# A nanobody against an alder phosphotransfer protein

The surface covered by this nanobody was mostly helical: a hydrophobic patch, bordered by polar side chains and an acidic loop. It belonged to the histidine-containing phosphotransfer protein 4-like of Alnus glutinosa. All structures and binding outcomes here were computed, not measured.

Target: MASKSLEQQIATIRQSLFTEELILDEQFAKLEELEGEDDPNFAENFANIYLSESTKYIDTIEQTFEAIALDVAKLDECLDSFQRDSACLGANKVIIEITKMLHCCRRGDMEG

Starting nanobody: EVQLVESGGGLVQAGGSLRLSCVASGISADLQTAAWYRQPPGNERDWVATIFGSLVKYADSVKGRFTVSRDNAKNTLYLQMNSLEPEDTATYYCWDRYNKIWGQGTLVTVSS

Predicted starting complex, target first:
């Protein structure tokens, strides 16, 4: 019964990555303002990279929780990177779940 | 008011490695949306890599040999250059995409 809330958090993140509302239209427009001659498709390019790398972050989180001994340092590193990427992109629903996980990780309360 | 200072350039033999640093100072200098460029002698600046949060996109010519990372506590962006080739000889520049500020550059010379 332990880790059911964590499994639900992971499932919520996975579901959020495939919705049309991952990035609000206003936030995507702000990313488009960073486009220039050197990368005219900056927003689209980094949104695509984010989706690909997010799958890897989720796999790492799952593997860390499936290990016999929880590697808290590896989990913290992964969650911190995922949070920063999500914040830069404006993926607010993903940020909410990652922030909950980071709070638990840094308090040593990974069962809850 | 944002300033970028690159360092770590020098002379290195082909096949060698160097790590460049870009230290950002000033208000709002966090290098979350930044890039590395290089200017070979007598040529135009070429894009090397872009960082967005923890996500990085590389030019094909450096992919697999160069790695970008950032130390958020030190507000420093790094470019680890491995398997250097004479064609990597250039002045390397750090660019803050959000603030549109360039550093002064650091010269890398790769001898055969």
């Amino acid at each position: 019964m332990a880790s059911k809330s964590l499994e639900q958090q992971i499932a919520t993140i996975r579901q959020s990555l495939f919705t049309e509302e991952l990035i609000l239209d206003e936030q995507f427009a702000k990313l488009e303002e960073l486009e220039g001659e050197d990368d005219p498709n900056f927003a689209e390019n980094f949104a695509n990279i984010y989706l690909s790398e997010s799958t890897k972050y989720i796999d790492t989180i799952e593997q860390t929780f499936e290990a016999i001994a929880l590697d808290v340092a590896k989990l913290d590193e992964c969650l911190d990177s995922f949070q920063r990427d999500s914040a830069c992109l404006g993926a607010n629903k993903v940020i909410i779940e990652i922030t909950k996980m980071l709070h638990c990780c840094r308090r040593g309360d990974m069962e809850g | 008011e944002v300033q970028l200072v690159e360092s770590g350039g020098g002379l290195v033999q082909a096949g060698g490695s160097l790590r460049l640093s870009c230290v950002a100072s000033g208000i709002s200098a966090d290098l979350q949306t930044a890039a590395w460029y290089r200017q070979p002698p007598g040529n135009e600046r070429d894009w090397v890599a872009t960082i967005f949060g923890s996500l990085v996109k590389y030019a094909d010519s450096v992919k697999g040999r160069f790695t970008v990372s950032r130390d958020n506590a030190k507000n420093t962006l790094y470019l680890q250059m491995n398997s250097l080739e004479p064609e990597d000889t250039a002045t390397y520049y750090c660019w803050d995409r959000y603030n549109k500020i360039w550093g002064q550059g650091t010269l890398v010379t790769v001898s055969s």

Numbering is sequential along each chain, without an antibody scheme. Mutations were always in the binder and were made on the template, the best design so far.

## CDR2 and the hydrophobic patch

The first design carried F52->Y/S54->T/L55->Y/K57->S. F52 had packed against target L31, F42, F46, C88 and L89, and L55 against target F46, I49, Y50, E53 and D85. S54 had hydrogen-bonded to target Y57 and D85, while K57 paired with target D39. Following these mutations, the binder was predicted to bind less tightly. Its placement was uncertain; added hydroxyls may have suited the greasy patch poorly.

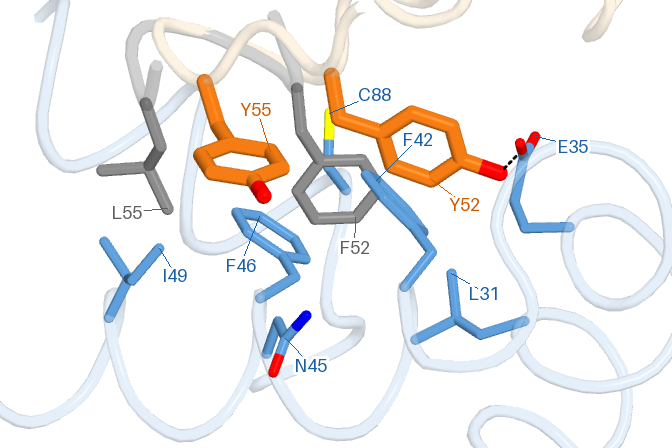
F52->Y and L55->Y near target F42, F46 and I49, with old side chains gray, new ones orange and the target blue. Here and below, any dashes link polar atoms that lie close in one sampled model; the text counts only contacts that most of the models share.

T33->E/G53->N/S54->T/L55->I changed S54 and L55 again, along with T33, which had rested on target F42, and G53, which grazed target D85 and C88. In predicted binding, the template had a large advantage. No reliable pose emerged. A glutamate beside an aromatic ring was one plausible cost among several.

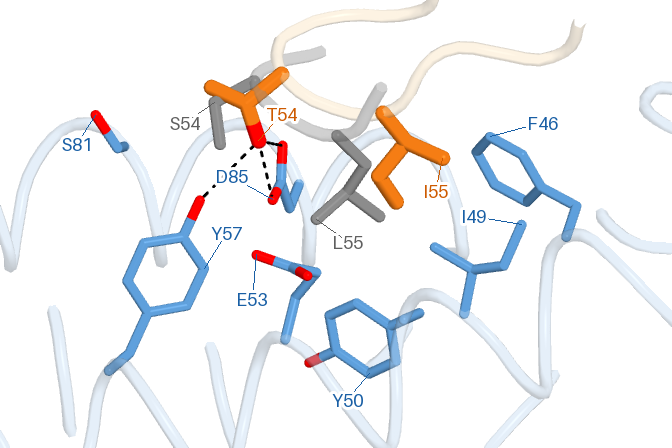
L55->I and S54->T near target I49, Y50, Y57 and D85.

F52->M/S54->D replaced the ring in the patch and the serine bonded to target Y57 and D85. The pair seemed to enhance predicted affinity and became the template. M52 kept the ring's partners except target L31. D54 hydrogen-bonded to target S81, formed a salt bridge with R84 and kept the backbone bond to D85, despite their like charges. Binder Q32 also reached target R84. Flexible packing or the new charge pair could explain the gain.

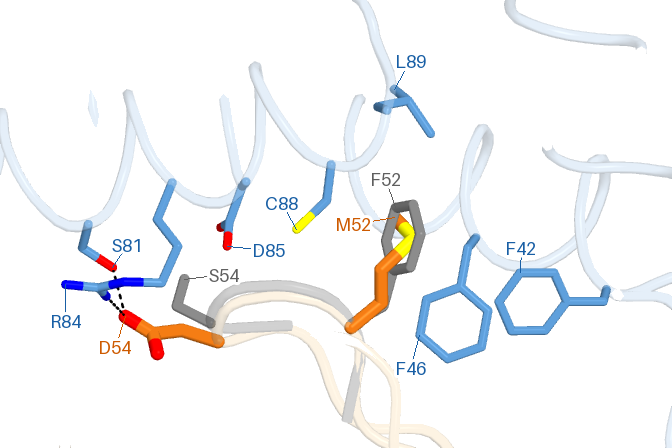
F52->M and S54->D near target F46, S81, R84 and D85.

In T50->N/M52->P/G53->Y/L55->R, the replaced T50, M52 and L55 had all leaned on target F46, with G53 lying near target D85. This binder was expected to bind far less tightly. It had no dependable placement, perhaps because polar groups and a proline disrupted the packing around that ring.

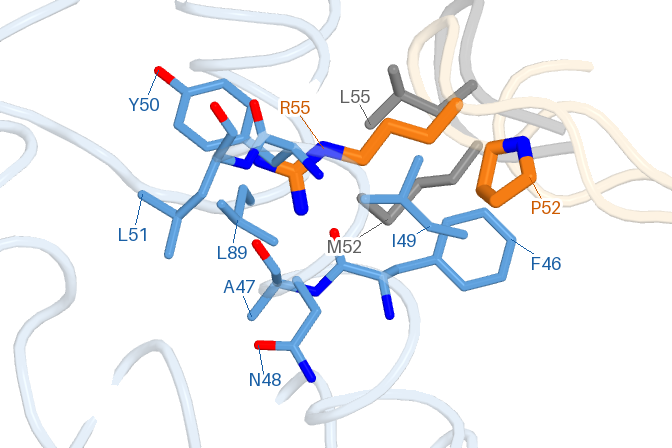
L55->R and M52->P laid onto the earlier pose, near target F46, I49 and Y50.

T50->L/D54->R/L55->W/W95->T altered two contacts with target F46, the salt bridge to target R84 and a faint touch by W95 on target D38. The computed comparison strongly favored the template. The complex was not modelled confidently. Arginine might have repelled target R84, and tryptophan might have crowded the leucine's site.

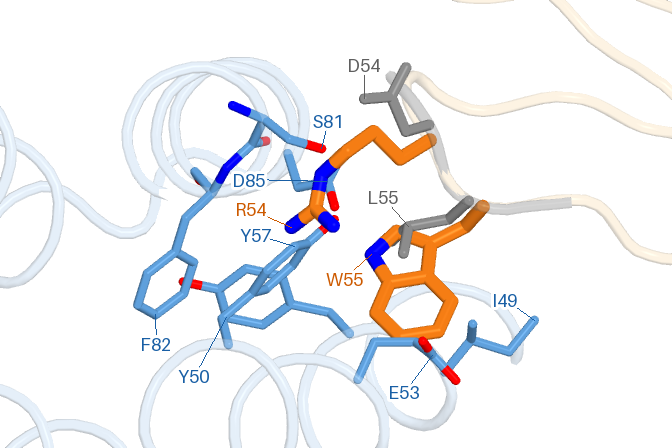
L55->W and D54->R laid onto the earlier pose, near target Y50, E53 and D85.

T50->R/L55->F enlarged the threonine on target F42 and F46 and the leucine on target I49 and Y50. It appeared to diminish predicted affinity sharply. With no trustworthy pose, buried charge and excess bulk both remained possible causes.

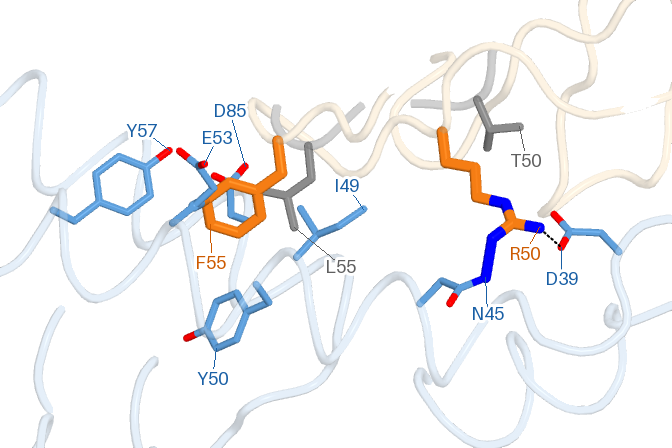
L55->F and T50->R near target D39, I49 and Y50.

## The edge around target R84

D54->Y alone removed the aspartate bonded to target S81 and R84. Following it, the binder was predicted to bind more tightly, and it became the template. Y54 packed on those same residues and retained the backbone bond to target D85. Binder Q32 gained contact with target C88, and M52 with target L31. Ring packing and relief from repulsion by target D85 probably outweighed the lost salt bridge.

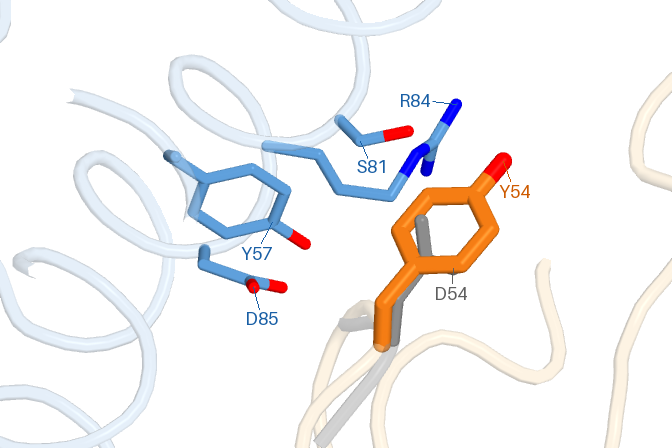
D54->Y near target S81, R84 and D85.

G53->Y/Y54->F took the hydroxyl off that ring and enlarged the glycine skimming target R84, D85 and C88. The template held a wide predicted advantage. The variant's position was unresolved; a ring at 53 may have lacked room.

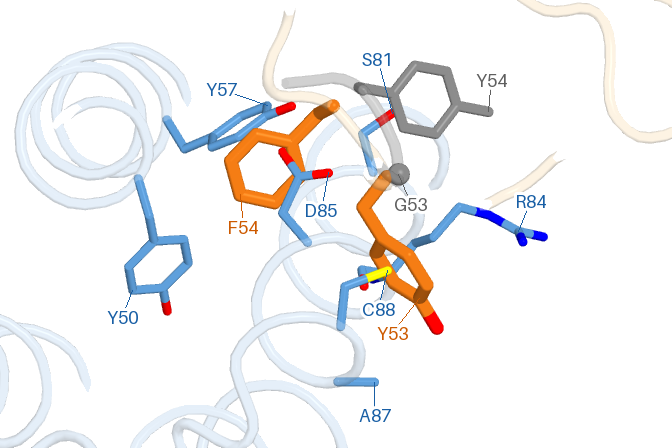
Y54->F and G53->Y laid onto the earlier pose, near target R84, D85 and C88.

G53->A added just a methyl group beside the same three target residues. It seemed to reduce modelled affinity greatly. A53 packed on target D85, while binder Q32 lost target C88. These modest shifts did not explain so large a drop.

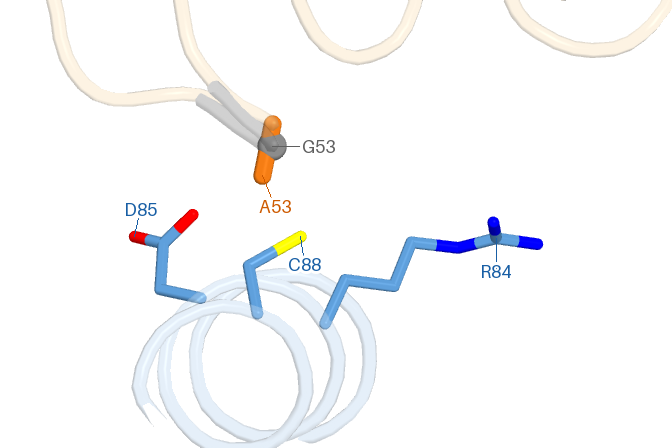
G53->A near target R84, D85 and C88.

G53->P put a rigid ring in place of that lightly touching glycine. Much weaker binding was predicted. No convincing pose was found, possibly because proline restricted the turn in CDR2.

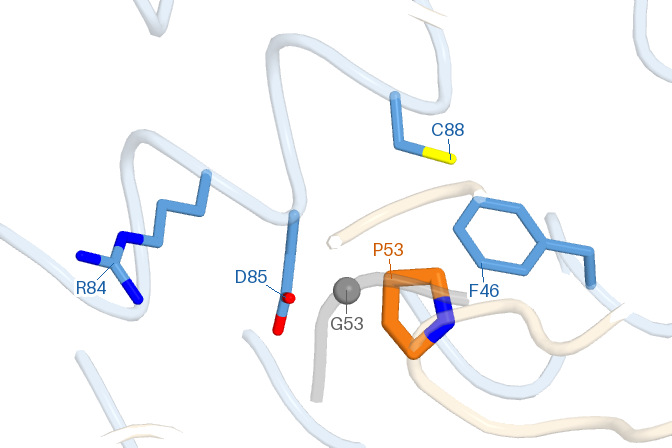
G53->P near target F46, R84, D85 and C88.

## CDR1, CDR3 and the neighboring CDR2 turn

T33->I/Y54->D/R97->K/Y98->K came next. T33 had packed on target L34 and F42, and Y54 on target S81 and R84. R97 had touched target F42, bonded to the L34 backbone and paired with D38, while Y98 brushed target L34. The predicted advantage went to the variant, which became the template.

I33 kept the threonine's partners, and D54 restored its earlier bonds. K97 kept the backbone bond, packed on target L34 and F42, and paired with target D39 instead; K98 remained peripheral. Binder T50 gained target F42, while M52 lost target L31 and F42 and Q32 lost target C88. Since aspartate alone had fared worse than tyrosine at 54, the gain probably came from the other mutations, though none was isolated.

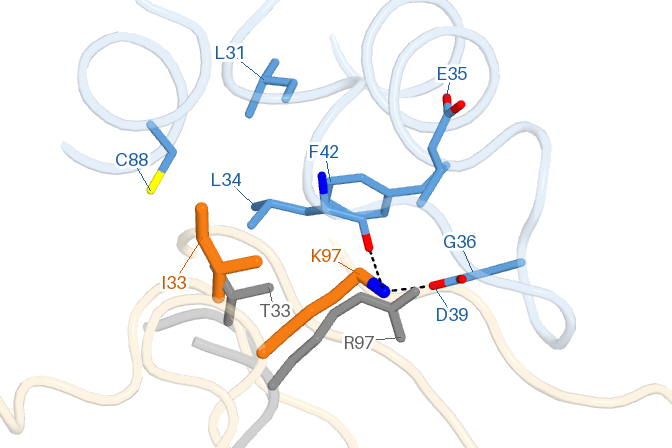
R97->K and T33->I near target L34, D39 and F42.

T50->E/G53->K/L55->F/V56->K changed T50 and L55, both packed on target F46, plus V56 at its fringe and G53 near target D85. The set appeared to weaken computed affinity severely. The binder could not be placed reliably, perhaps because charges now crowded the hydrophobic patch.

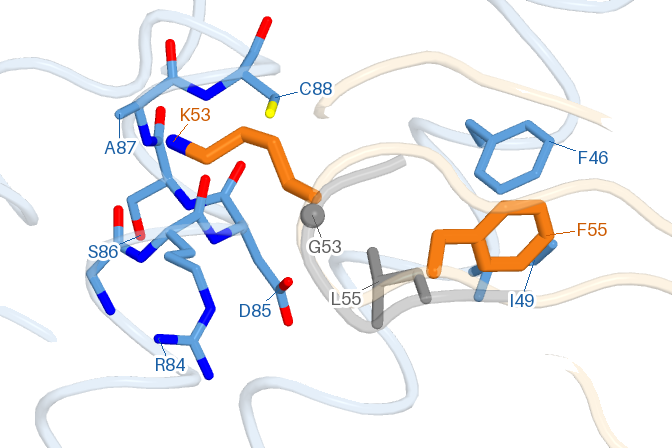
L55->F and G53->K laid onto the earlier pose, near target F46, I49 and D85.

G53->A was then tried on this template, where glycine still barely reached target R84, D85 and C88. The binder was expected to bind about as tightly as the template, which was retained. A53 packed against all three. Tolerance of the methyl thus seemed to depend on context, perhaps on having aspartate rather than tyrosine next door.

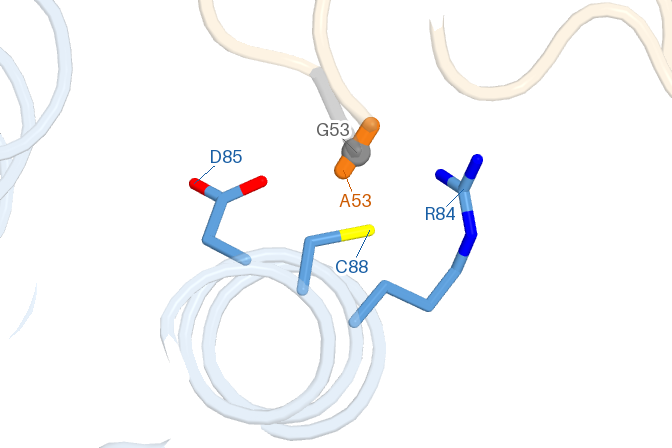
G53->A near target R84, D85 and C88.

T50->A/G53->I/V56->N/K97->E altered contacts with target F42 and F46, the glycine near target D85 and the lysine paired with target D39. The prediction favored the template by a large margin. The pose was uncertain. Glutamate facing the acidic loop and a bulky residue at 53 were both plausible liabilities.

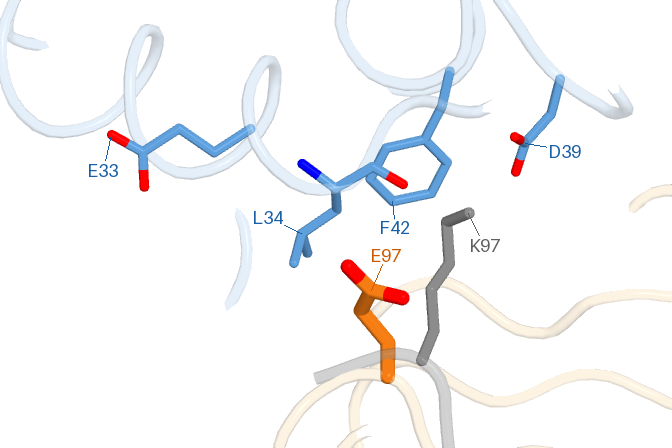
K97->E laid onto the earlier pose, near target L34, D39 and F42.

I33->A shortened the side chain resting on target L34 and F42. It seemed to cut predicted affinity steeply. A33 only grazed target L34, and although binder M52 regained target L31 and F42, that did not compensate. The site probably needed the bulk that threonine or isoleucine had supplied.

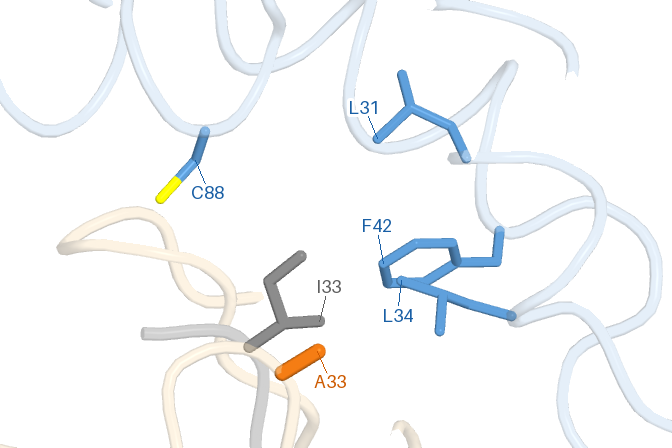
I33->A near target L31, L34 and F42.

Q32->V replaced a glutamine in faint contact with target R84 and C88. Predicted binding was essentially unchanged, so the template stayed. V32 barely met target C88, and binder M52 picked up target L31. Position 32 likely contributed little here.

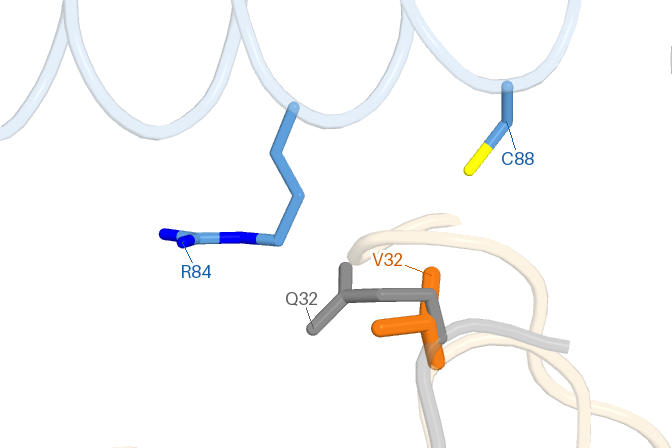
Q32->V near target R84 and C88.

## The whole interface

The best design carried T33->I/F52->M/S54->D/R97->K/Y98->K. It was predicted to bind far better than the starting nanobody, with moderate confidence in the modelled interface.

Final nanobody: EVQLVESGGGLVQAGGSLRLSCVASGISADLQIAAWYRQPPGNERDWVATIMGDLVKYADSVKGRFTVSRDNAKNTLYLQMNSLEPEDTATYYCWDKKNKIWGQGTLVTVSS

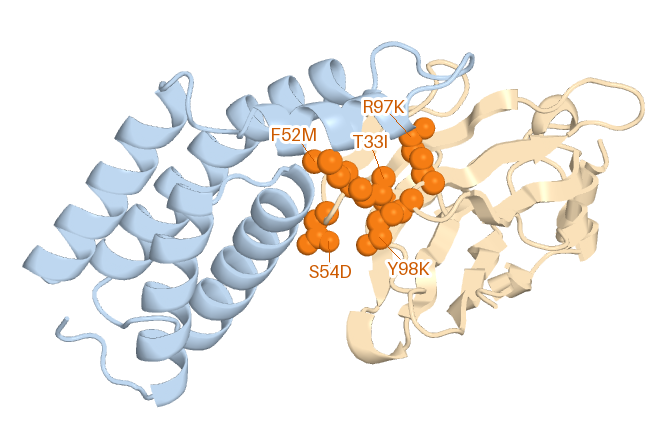
The final complex, with the target pale blue, the binder pale orange and side chains that differ from the start as orange spheres.

The predictions favored moderately sized, uncharged side chains over the target's hydrophobic patch: binder I33 on target L34 and F42, T50 on F42 and F46, M52 on F46, C88 and L89, and L55 on F46, I49 and Y50. Binder K57 added packing on target N45, F46 and I49. At the target's acidic loop, they favored a positive residue at binder 97, with binder Y37 hydrogen-bonding to target D38. Binder 54 could meet target S81 and R84 with aspartate or tyrosine, tyrosine having led in the only direct comparison.

The predictions argued against shrinking binder 33 to alanine and against replacing G53, where even alanine was at best neutral. Every design that changed binder T50 or L55 also fared worse, though always with several mutations at once.